# Fitting an antibody to a charged and aromatic transposase surface

A surface that mixes charged and greasy side chains poses a chemical problem: a binder has to cover the hydrophobic patches without stripping water from charges it cannot pair. This site on an IS891/IS1136/IS1341 transposase domain-containing protein from Coprobacillaceae is such a surface, with lysines and glutamates lying among leucines and aromatic rings.

The target sequence: METVDREVGIEIDIVECIFTINGLSIQRVDVLENIEKLEKQLLRQKRRLSRKEQNSNNSKAVLEKIKKIENKLDNVYNDYMNKCISVVIKSNPSCVVIVENNQKFLQKYYEFVIRMKVRCKMHGIEFKVLNTYA

The starting antibody Fv: VH: EVQLVQSGAEVKKPGSSVKVSCKASGGTIENHLVSWVRQAPGQGLEWMGAILSAVGAINYAQKFQGRVTITADESTSTAYMELSSLRSEDTAVYYCARASDGKLVLFYWGQGTLVTVSS VL: NFMLTQPHSVSESPGKTVTISCTRSSGSIESNNVQWYQQRPGSAPTTVIYESVFRASGVPDRFSGSIDSSSNSASLTISGLKTEDEADYYCQSIDYSLRHFVFGGGTKLTVL

Here is the predicted structure of the unmutated complex.
Amino acid sequence: METVDREVGIEIDIVECIFTINGLSIQRVDVLENIEKLEKQLLRQKRRLSRKEQNSNNSKAVLEKIKKIENKLDNVYNDYMNKCISVVIKSNPSCVVIVENNQKFLQKYYEFVIRMKVRCKMHGIEFKVLNTYA
Amino acid sequence: EVQLVQSGAEVKKPGSSVKVSCKASGGTIENHLVSWVRQAPGQGLEWMGAILSAVGAINYAQKFQGRVTITADESTSTAYMELSSLRSEDTAVYYCARASDGKLVLFYWGQGTLVTVSS
Amino acid sequence: NFMLTQPHSVSESPGKTVTISCTRSSGSIESNNVQWYQQRPGSAPTTVIYESVFRASGVPDRFSGSIDSSSNSASLTISGLKTEDEADYYCQSIDYSLRHFVFGGGTKLTVL
Repeated sequence: METVDREVGIEIDIVECIFTINGLSIQRVDVLENIEKLEKQLLRQKRRLSRKEQNSNNSKAVLEKIKKIENKLDNVYNDYMNKCISVVIKSNPSCVVIVENNQKFLQKYYEFVIRMKVRCKMHGIEFKVLNTYA
Repeated sequence: EVQLVQSGAEVKKPGSSVKVSCKASGGTIENHLVSWVRQAPGQGLEWMGAILSAVGAINYAQKFQGRVTITADESTSTAYMELSSLRSEDTAVYYCARASDGKLVLFYWGQGTLVTVSS
Repeated sequence: NFMLTQPHSVSESPGKTVTISCTRSSGSIESNNVQWYQQRPGSAPTTVIYESVFRASGVPDRFSGSIDSSSNSASLTISGLKTEDEADYYCQSIDYSLRHFVFGGGTKLTVL
């Protein structure tokens, strides 16, 4: 049904929501637009916080709103990442090779790589990271 | 709860090398960023480099490029920092610090290792 | 690449409020999260503020963090100042393109 030595190369641009499998790129514009909307809301709330008296009831309310927006962002990122990983894992490759790109001292990029590594290990799939900066 | 235990103080001669260890207990290191930060007497914190070994990411501050080597041993949950060609200005307390789950924030700090470089 | 600049020292009386600034040299302070660390003499640093505005676990409510785009700075504010707050304070951010942790020079807080 599947080839035994099928290697799959992947790249992710978590900022632009572009996932590339063996050179074929797909952008999730809907996810990107949702992230951009939430980040705009987050920035607006951070600016409101800077105008509030420290440790006031108003500043506490703004901090709670900031936390809620960050949780929504995490959920959007996690859903996107899990779907990208699931597509690759379901193809049942013998090895997944991820290429690191230049945008990526981002927390979400490292979370993706670690999740992919764990999912590969769970399915007996070999996992490699190629660092293009070396 | 994660604790970072560093190796003991060292006295070194100029031109030699030092290797400081940082062992994590109550957690792991391979899936978390581990930074090395030093502090010379009376001075501020100076970042040296960091490793995230699960993804093969190692980054060094420019000042230390070529003299510092940061590694990790996943089987012992231990990170290492080796500084070569030691000079008297390398006398400092060397800290390791590990990021928390899902953040690049240094929440867990080792107790520090004093390295004294004198002739 | 950018630097973070802090005053060398600040002082204030117990019960009062002190603010320690952390000014970013280039690019926007809003672009990168800012952490604040407290270091008492002879001790390792501890995290007091993360992601510019959040208190770390166990940190008293009198500690707060903020950012201000007009001055391009982050601030650590300590209200109801106590003698135990006397320490060195460092701000820190990450240059994501260089993959470089950037520390401020540190501020010695004296409680008079």

All structures and outcomes here were computed, and none was measured. Each design was compared with the baseline, the best variant up to that point. Numbering is sequential along each chain and follows no antibody scheme.

Design 1. Light-chain F54H replaced a CDR-L2 phenylalanine that rested against the target's Leu63, Lys67 and Glu70. The predicted effect was positive, and this became the baseline. The histidine gave up Leu63, stayed against Lys67 and Glu70, and added a hydrogen bond to Glu70. A ring with polar nitrogens probably suited this charged stretch of helix better than a hydrocarbon ring.

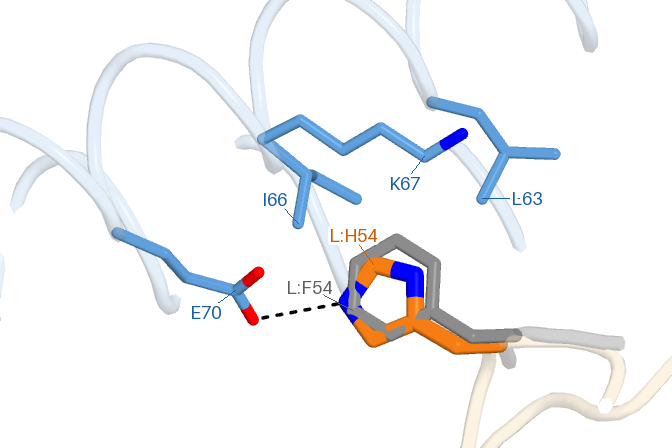
Light-chain F54H, with the old side chain in gray, the new one in orange, and target Leu63, Ile66, Lys67 and Glu70 in blue. Throughout, dashed lines are the polar contacts of just the one model drawn; the text goes by what most predictions agree on, which may be fewer bonds.

Design 2. Heavy-chain G102L+K103Y came with light-chain R99N. In CDR-H3, Gly102 had made a backbone hydrogen bond to target Gln107, which Lys103 only grazed. In CDR-L3, Arg99 had bonded to the backbone of target Gln103 and touched Phe105 and Tyr133. The calculation disfavored the combination. The heavy-chain replacements kept similar contacts, while Asn99 bonded to the backbone of target Asn102 and Phe105. Light-chain Ile94 lost its packing against Phe105, and Tyr96 its backbone bond there. Those losses may have mattered, but no single substitution could be blamed.

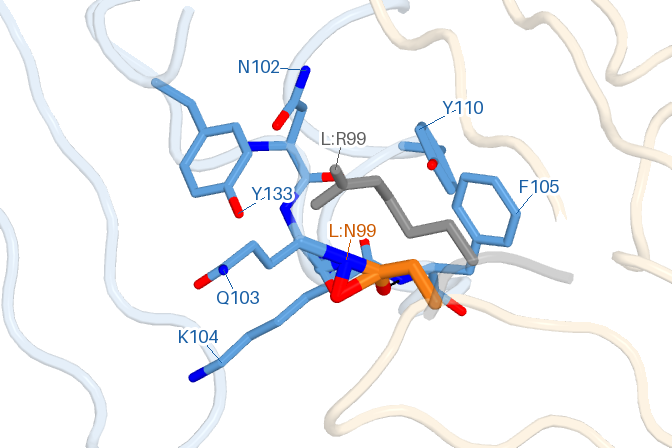
Light-chain R99N beside target Asn102, Gln103, Lys104, Phe105 and Tyr133.

Design 3. Light-chain F101W enlarged a CDR-L3 ring that lay against target Phe105. The predicted effect was negative. The tryptophan found no lasting contact, and light-chain Ile94, Tyr96 and Arg99 each lost an interaction with the same target loop. The larger ring may have disturbed how CDR-L3 sat around Phe105.

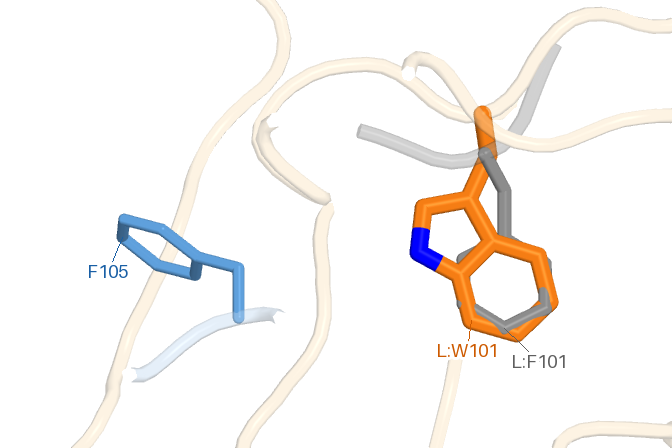
Light-chain F101W with target Phe105.

Design 4. Heavy-chain A54S+G102A was combined with light-chain F101Y. Ala54 had brushed target Ile114 and Lys117, Gly102 had bonded to target Gln107, and Phe101 had touched target Phe105. This set was disfavored by the calculation. Ser54 made a backbone hydrogen bond to Lys117, but Ala102 lost the Gln107 bond and Tyr101 had no stable contact. Like tryptophan, tyrosine failed to preserve the packing on Phe105, a plausible cost that could not be separated from the other changes.

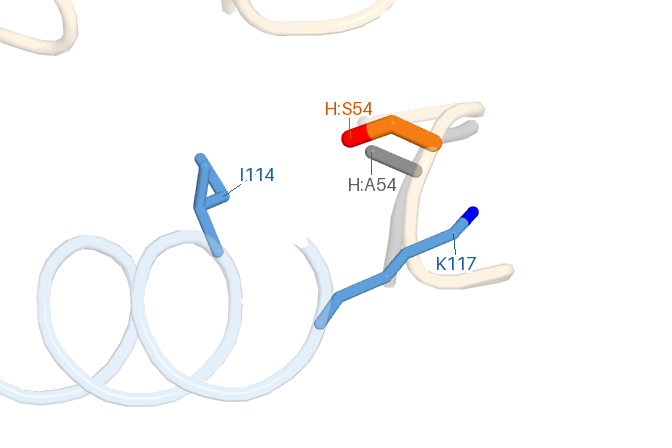
Heavy-chain A54S near target Ile114 and Lys117.

Design 5. Light-chain E51D+S52D+Y96D altered two loops. In CDR-L2, Glu51 had sat near the like charge of target Glu70, and Ser52 had no regular partner. In CDR-L3, Tyr96 had shared a backbone hydrogen bond with target Phe105. The calculation favored the trio, and all three substitutions entered the baseline. Asp52 formed a salt bridge with target Lys46, which also gained a hydrogen bond from light-chain Asn33. The shorter Asp51 no longer lay close to Glu70, and Asp96 kept the backbone bond. Better charge matching was a likely reason, though this comparison could not divide the credit.

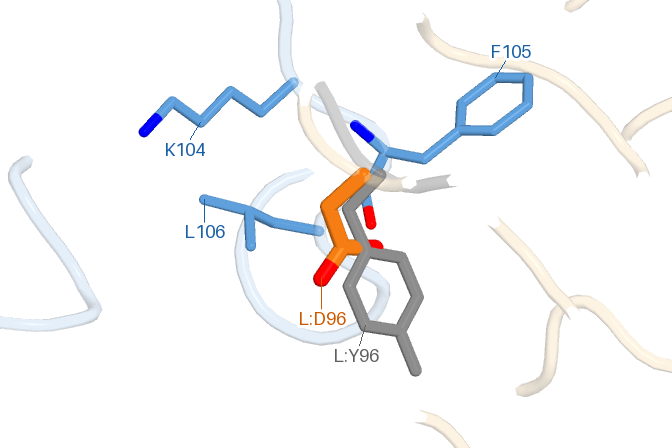
Light-chain Y96D alongside target Lys104, Phe105 and Leu106.

Design 6. Light-chain D96Y restored tyrosine in place of the aspartate whose backbone bonded to target Phe105. The predicted effect was negative, so Asp96 stayed. Tyrosine packed against target Phe105 and Leu106 but lacked the backbone bond. It had made that bond in an earlier baseline, so the aspartate's advantage may also have come from carrying a negative charge near target Lys104.

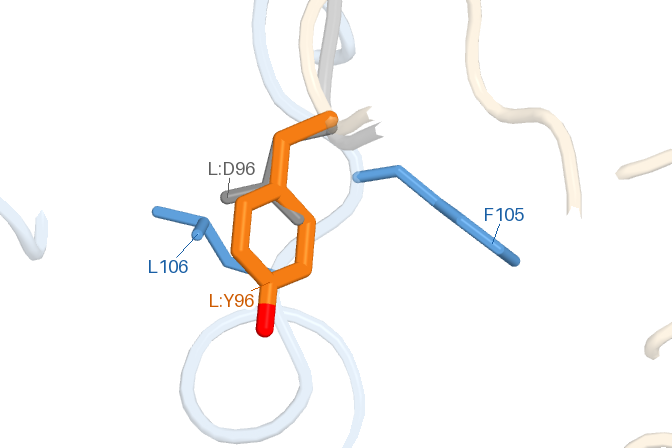
Light-chain D96Y with target Phe105 and Leu106.

Design 7. Light-chain H54K exchanged the histidine that touched target Lys67 and hydrogen-bonded to Glu70. Lysine was disfavored by the calculation. It formed a salt bridge with Glu70 but lost the contact with Lys67. A flexible, fully charged side chain was probably a poorer match beside another lysine, whereas histidine could engage both target residues.

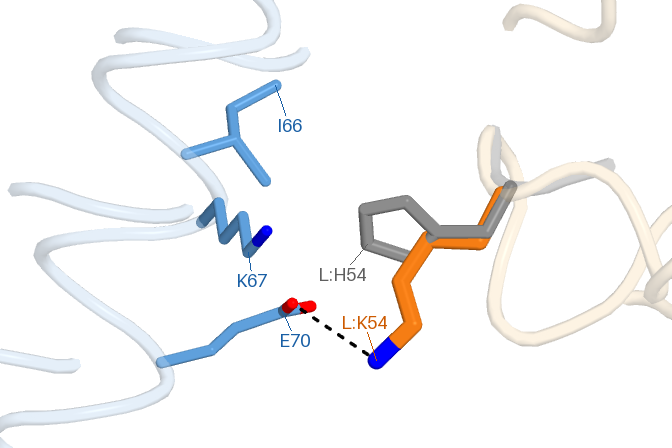
Light-chain H54K facing target Ile66, Lys67 and Glu70.

Design 8. Light-chain R99N, now alone, replaced the arginine that bonded to the backbone of target Gln103 and leaned on Phe105. The prediction was essentially unchanged, and the baseline kept arginine. Asparagine bonded to the backbone of Gln103 and Phe105 and packed against target Lys104 and Phe105, apparently an even trade. This cast suspicion on the heavy-chain substitutions in design 2, although the baselines differed.

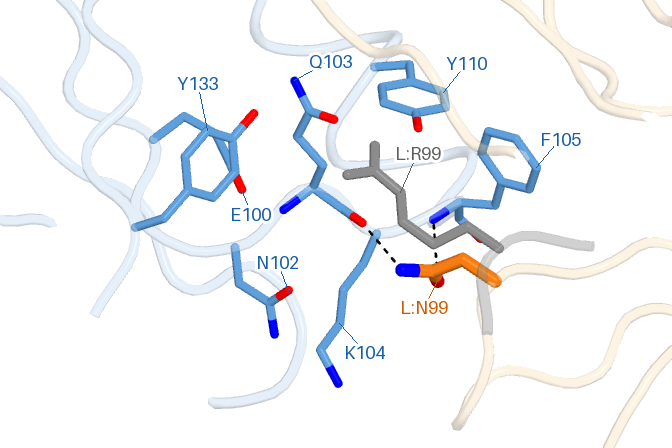
Light-chain R99N among target Glu100, Gln103, Lys104, Phe105 and Tyr133.

Design 9. Heavy-chain V55A accompanied light-chain H54F+D96Y. On the target, Val55 had touched Tyr110 and Val113, His54 had engaged Lys67 and Glu70, and Asp96 had bonded to the Phe105 backbone. The predicted effect was roughly neutral, leaving the baseline in place. Ala55 kept the valine's partners. Phe54 lost the Glu70 hydrogen bond while adding target Ile66, and Tyr96 traded the backbone bond for packing against target Lys104 and Leu106. Both light-chain residues had fared worse in single comparisons, so the alanine may have compensated, or the effects were not additive. The contacts did not explain the tie.

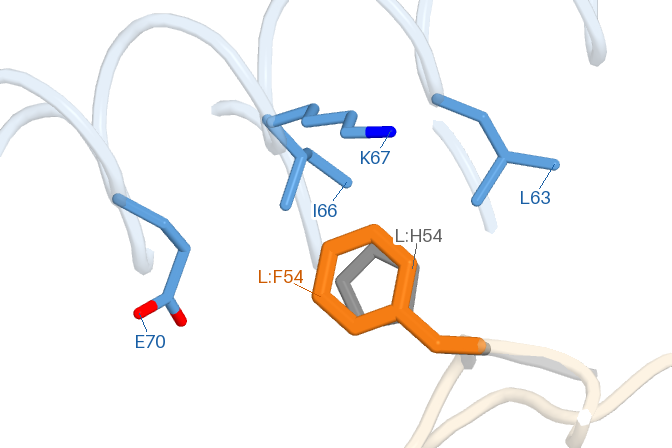
Light-chain H54F beside target Leu63, Ile66, Lys67 and Glu70.

Design 10. Light-chain D52I put a hydrophobic side chain where aspartate had paired with target Lys46. The calculation disfavored it. Isoleucine made only glancing contact with the lysine, and although its neighbors gained contacts there, light-chain Val53 lost target Leu63 and light-chain Ser64 lost its bond to target Gln54. The missing salt bridge was the simplest explanation.

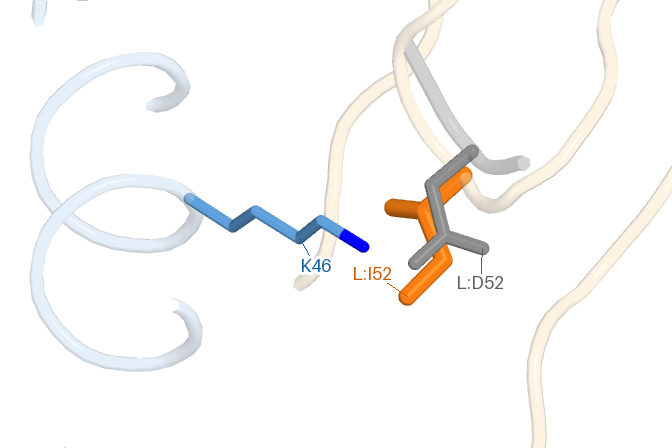
Light-chain D52I with target Lys46.

Design 11. Light-chain Y50F removed the hydroxyl from a framework tyrosine that had no persistent contact with the target. The calculation showed little difference, and tyrosine was retained. Phenylalanine was equally unengaged, which suggested that the hydroxyl contributed little to this interface.

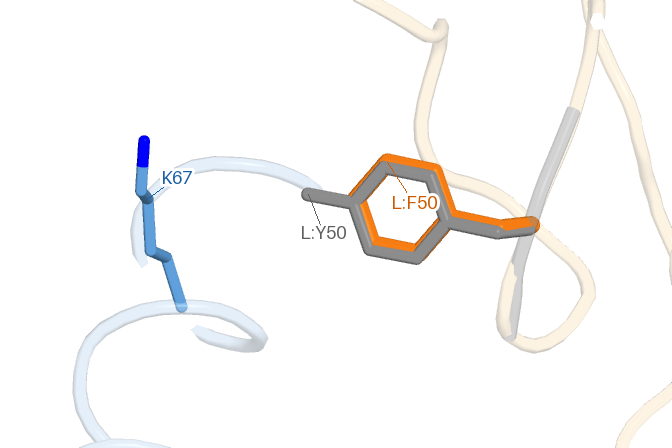
Light-chain Y50F with target Lys67.

Design 12. Light-chain V53Y placed a large ring where a CDR-L2 valine nestled among target Leu49, Leu63 and Ile66. Its predicted effect was negative. Tyrosine kept the leucines but exchanged Ile66 for target Lys46, which lost its hydrogen bond with light-chain Asn33 and its packing with light-chain Asp52. The ring probably overfilled the hydrophobic patch and crowded the polar contacts next door.

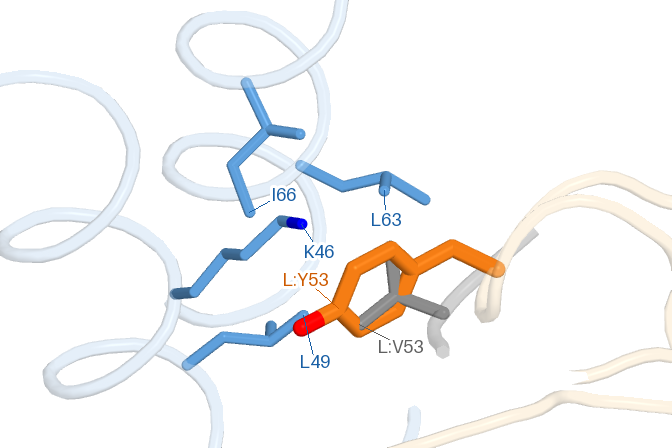
Light-chain V53Y among target Lys46, Leu49, Leu63 and Ile66.

Design 13. Heavy-chain A57S added a hydroxyl to a CDR-H2 alanine that lay against target Tyr110. The substitution was favored by the calculation and joined the baseline. Serine preserved the packing and hydrogen-bonded to Tyr110. Elsewhere, light-chain Arg99 gained a salt bridge with target Glu100, while light-chain Asn33 lost its bond to target Lys46. The likely benefit was a polar partner for the tyrosine with very little added bulk.

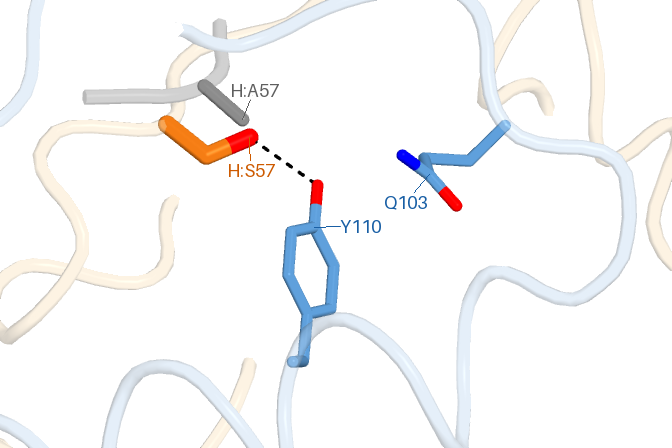
Heavy-chain A57S near target Gln103 and Tyr110.

Design 14. Light-chain R99Y replaced an arginine that now formed a salt bridge with target Glu100, hydrogen-bonded to Tyr133 and touched Leu106. The predicted effect was negative. Tyrosine packed against target Asn102, Phe105 and Leu106 without replacing those polar interactions. Heavy-chain Ser57 also lost its bond to target Tyr110, and heavy-chain Glu30 its salt bridge with target Lys117. Since asparagine had been tolerated earlier, this position seemed to depend more on hydrogen bonding than on charge itself.

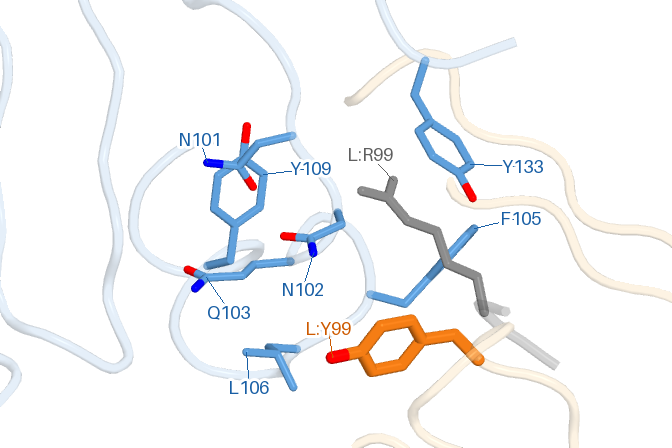
Light-chain R99Y beside target Asn102, Phe105, Leu106 and Tyr133.

Design 13 was the best overall, ranking far above the start in the predictions, with a confidently modelled interface. It carried heavy-chain A57S and light-chain E51D+S52D+F54H+Y96D.

Its sequence: VH: EVQLVQSGAEVKKPGSSVKVSCKASGGTIENHLVSWVRQAPGQGLEWMGAILSAVGSINYAQKFQGRVTITADESTSTAYMELSSLRSEDTAVYYCARASDGKLVLFYWGQGTLVTVSS VL: NFMLTQPHSVSESPGKTVTISCTRSSGSIESNNVQWYQQRPGSAPTTVIYDDVHRASGVPDRFSGSIDSSSNSASLTISGLKTEDEADYYCQSIDDSLRHFVFGGGTKLTVL

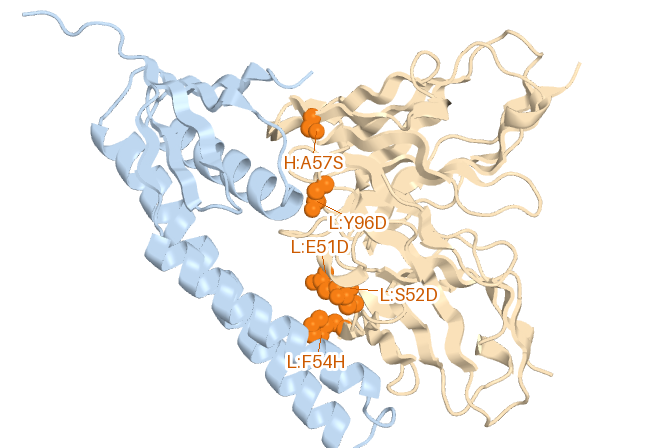
The final complex, with the target in pale blue, the antibody in pale orange, and side chains that differ from the start as orange spheres.

Along the target helices facing CDR-L2, the predictions favored closely matched size and charge. That meant an aspartate at light-chain 52 for target Lys46, a compact valine at 53 for Leu49, Leu63 and Ile66, and a histidine at 54 for Lys67 and Glu70. At the target loop around Phe105, they favored aspartate at light-chain 96 and a hydrogen-bonding side chain at 99, where arginine and asparagine performed alike. Around target Tyr110, they favored a small polar serine at heavy-chain 57, beside the hydrophobic heavy-chain Leu52, Val55 and Leu104. Backbone bonds from CDR-H3 to target Gln107 supported the modelled interface, as did salt bridges from heavy-chain Glu30 to target Lys117 and from light-chain Glu30 to target Arg47.

The light-chain choices to avoid, according to the calculation, were isoleucine at 52, lysine at 54, tryptophan at 101, and tyrosine introduced on its own at 53, 96 or 99. Extra bulk generally fared poorly, and the predictions favored modest side chains that added a polar partner while keeping most of the nearby packing.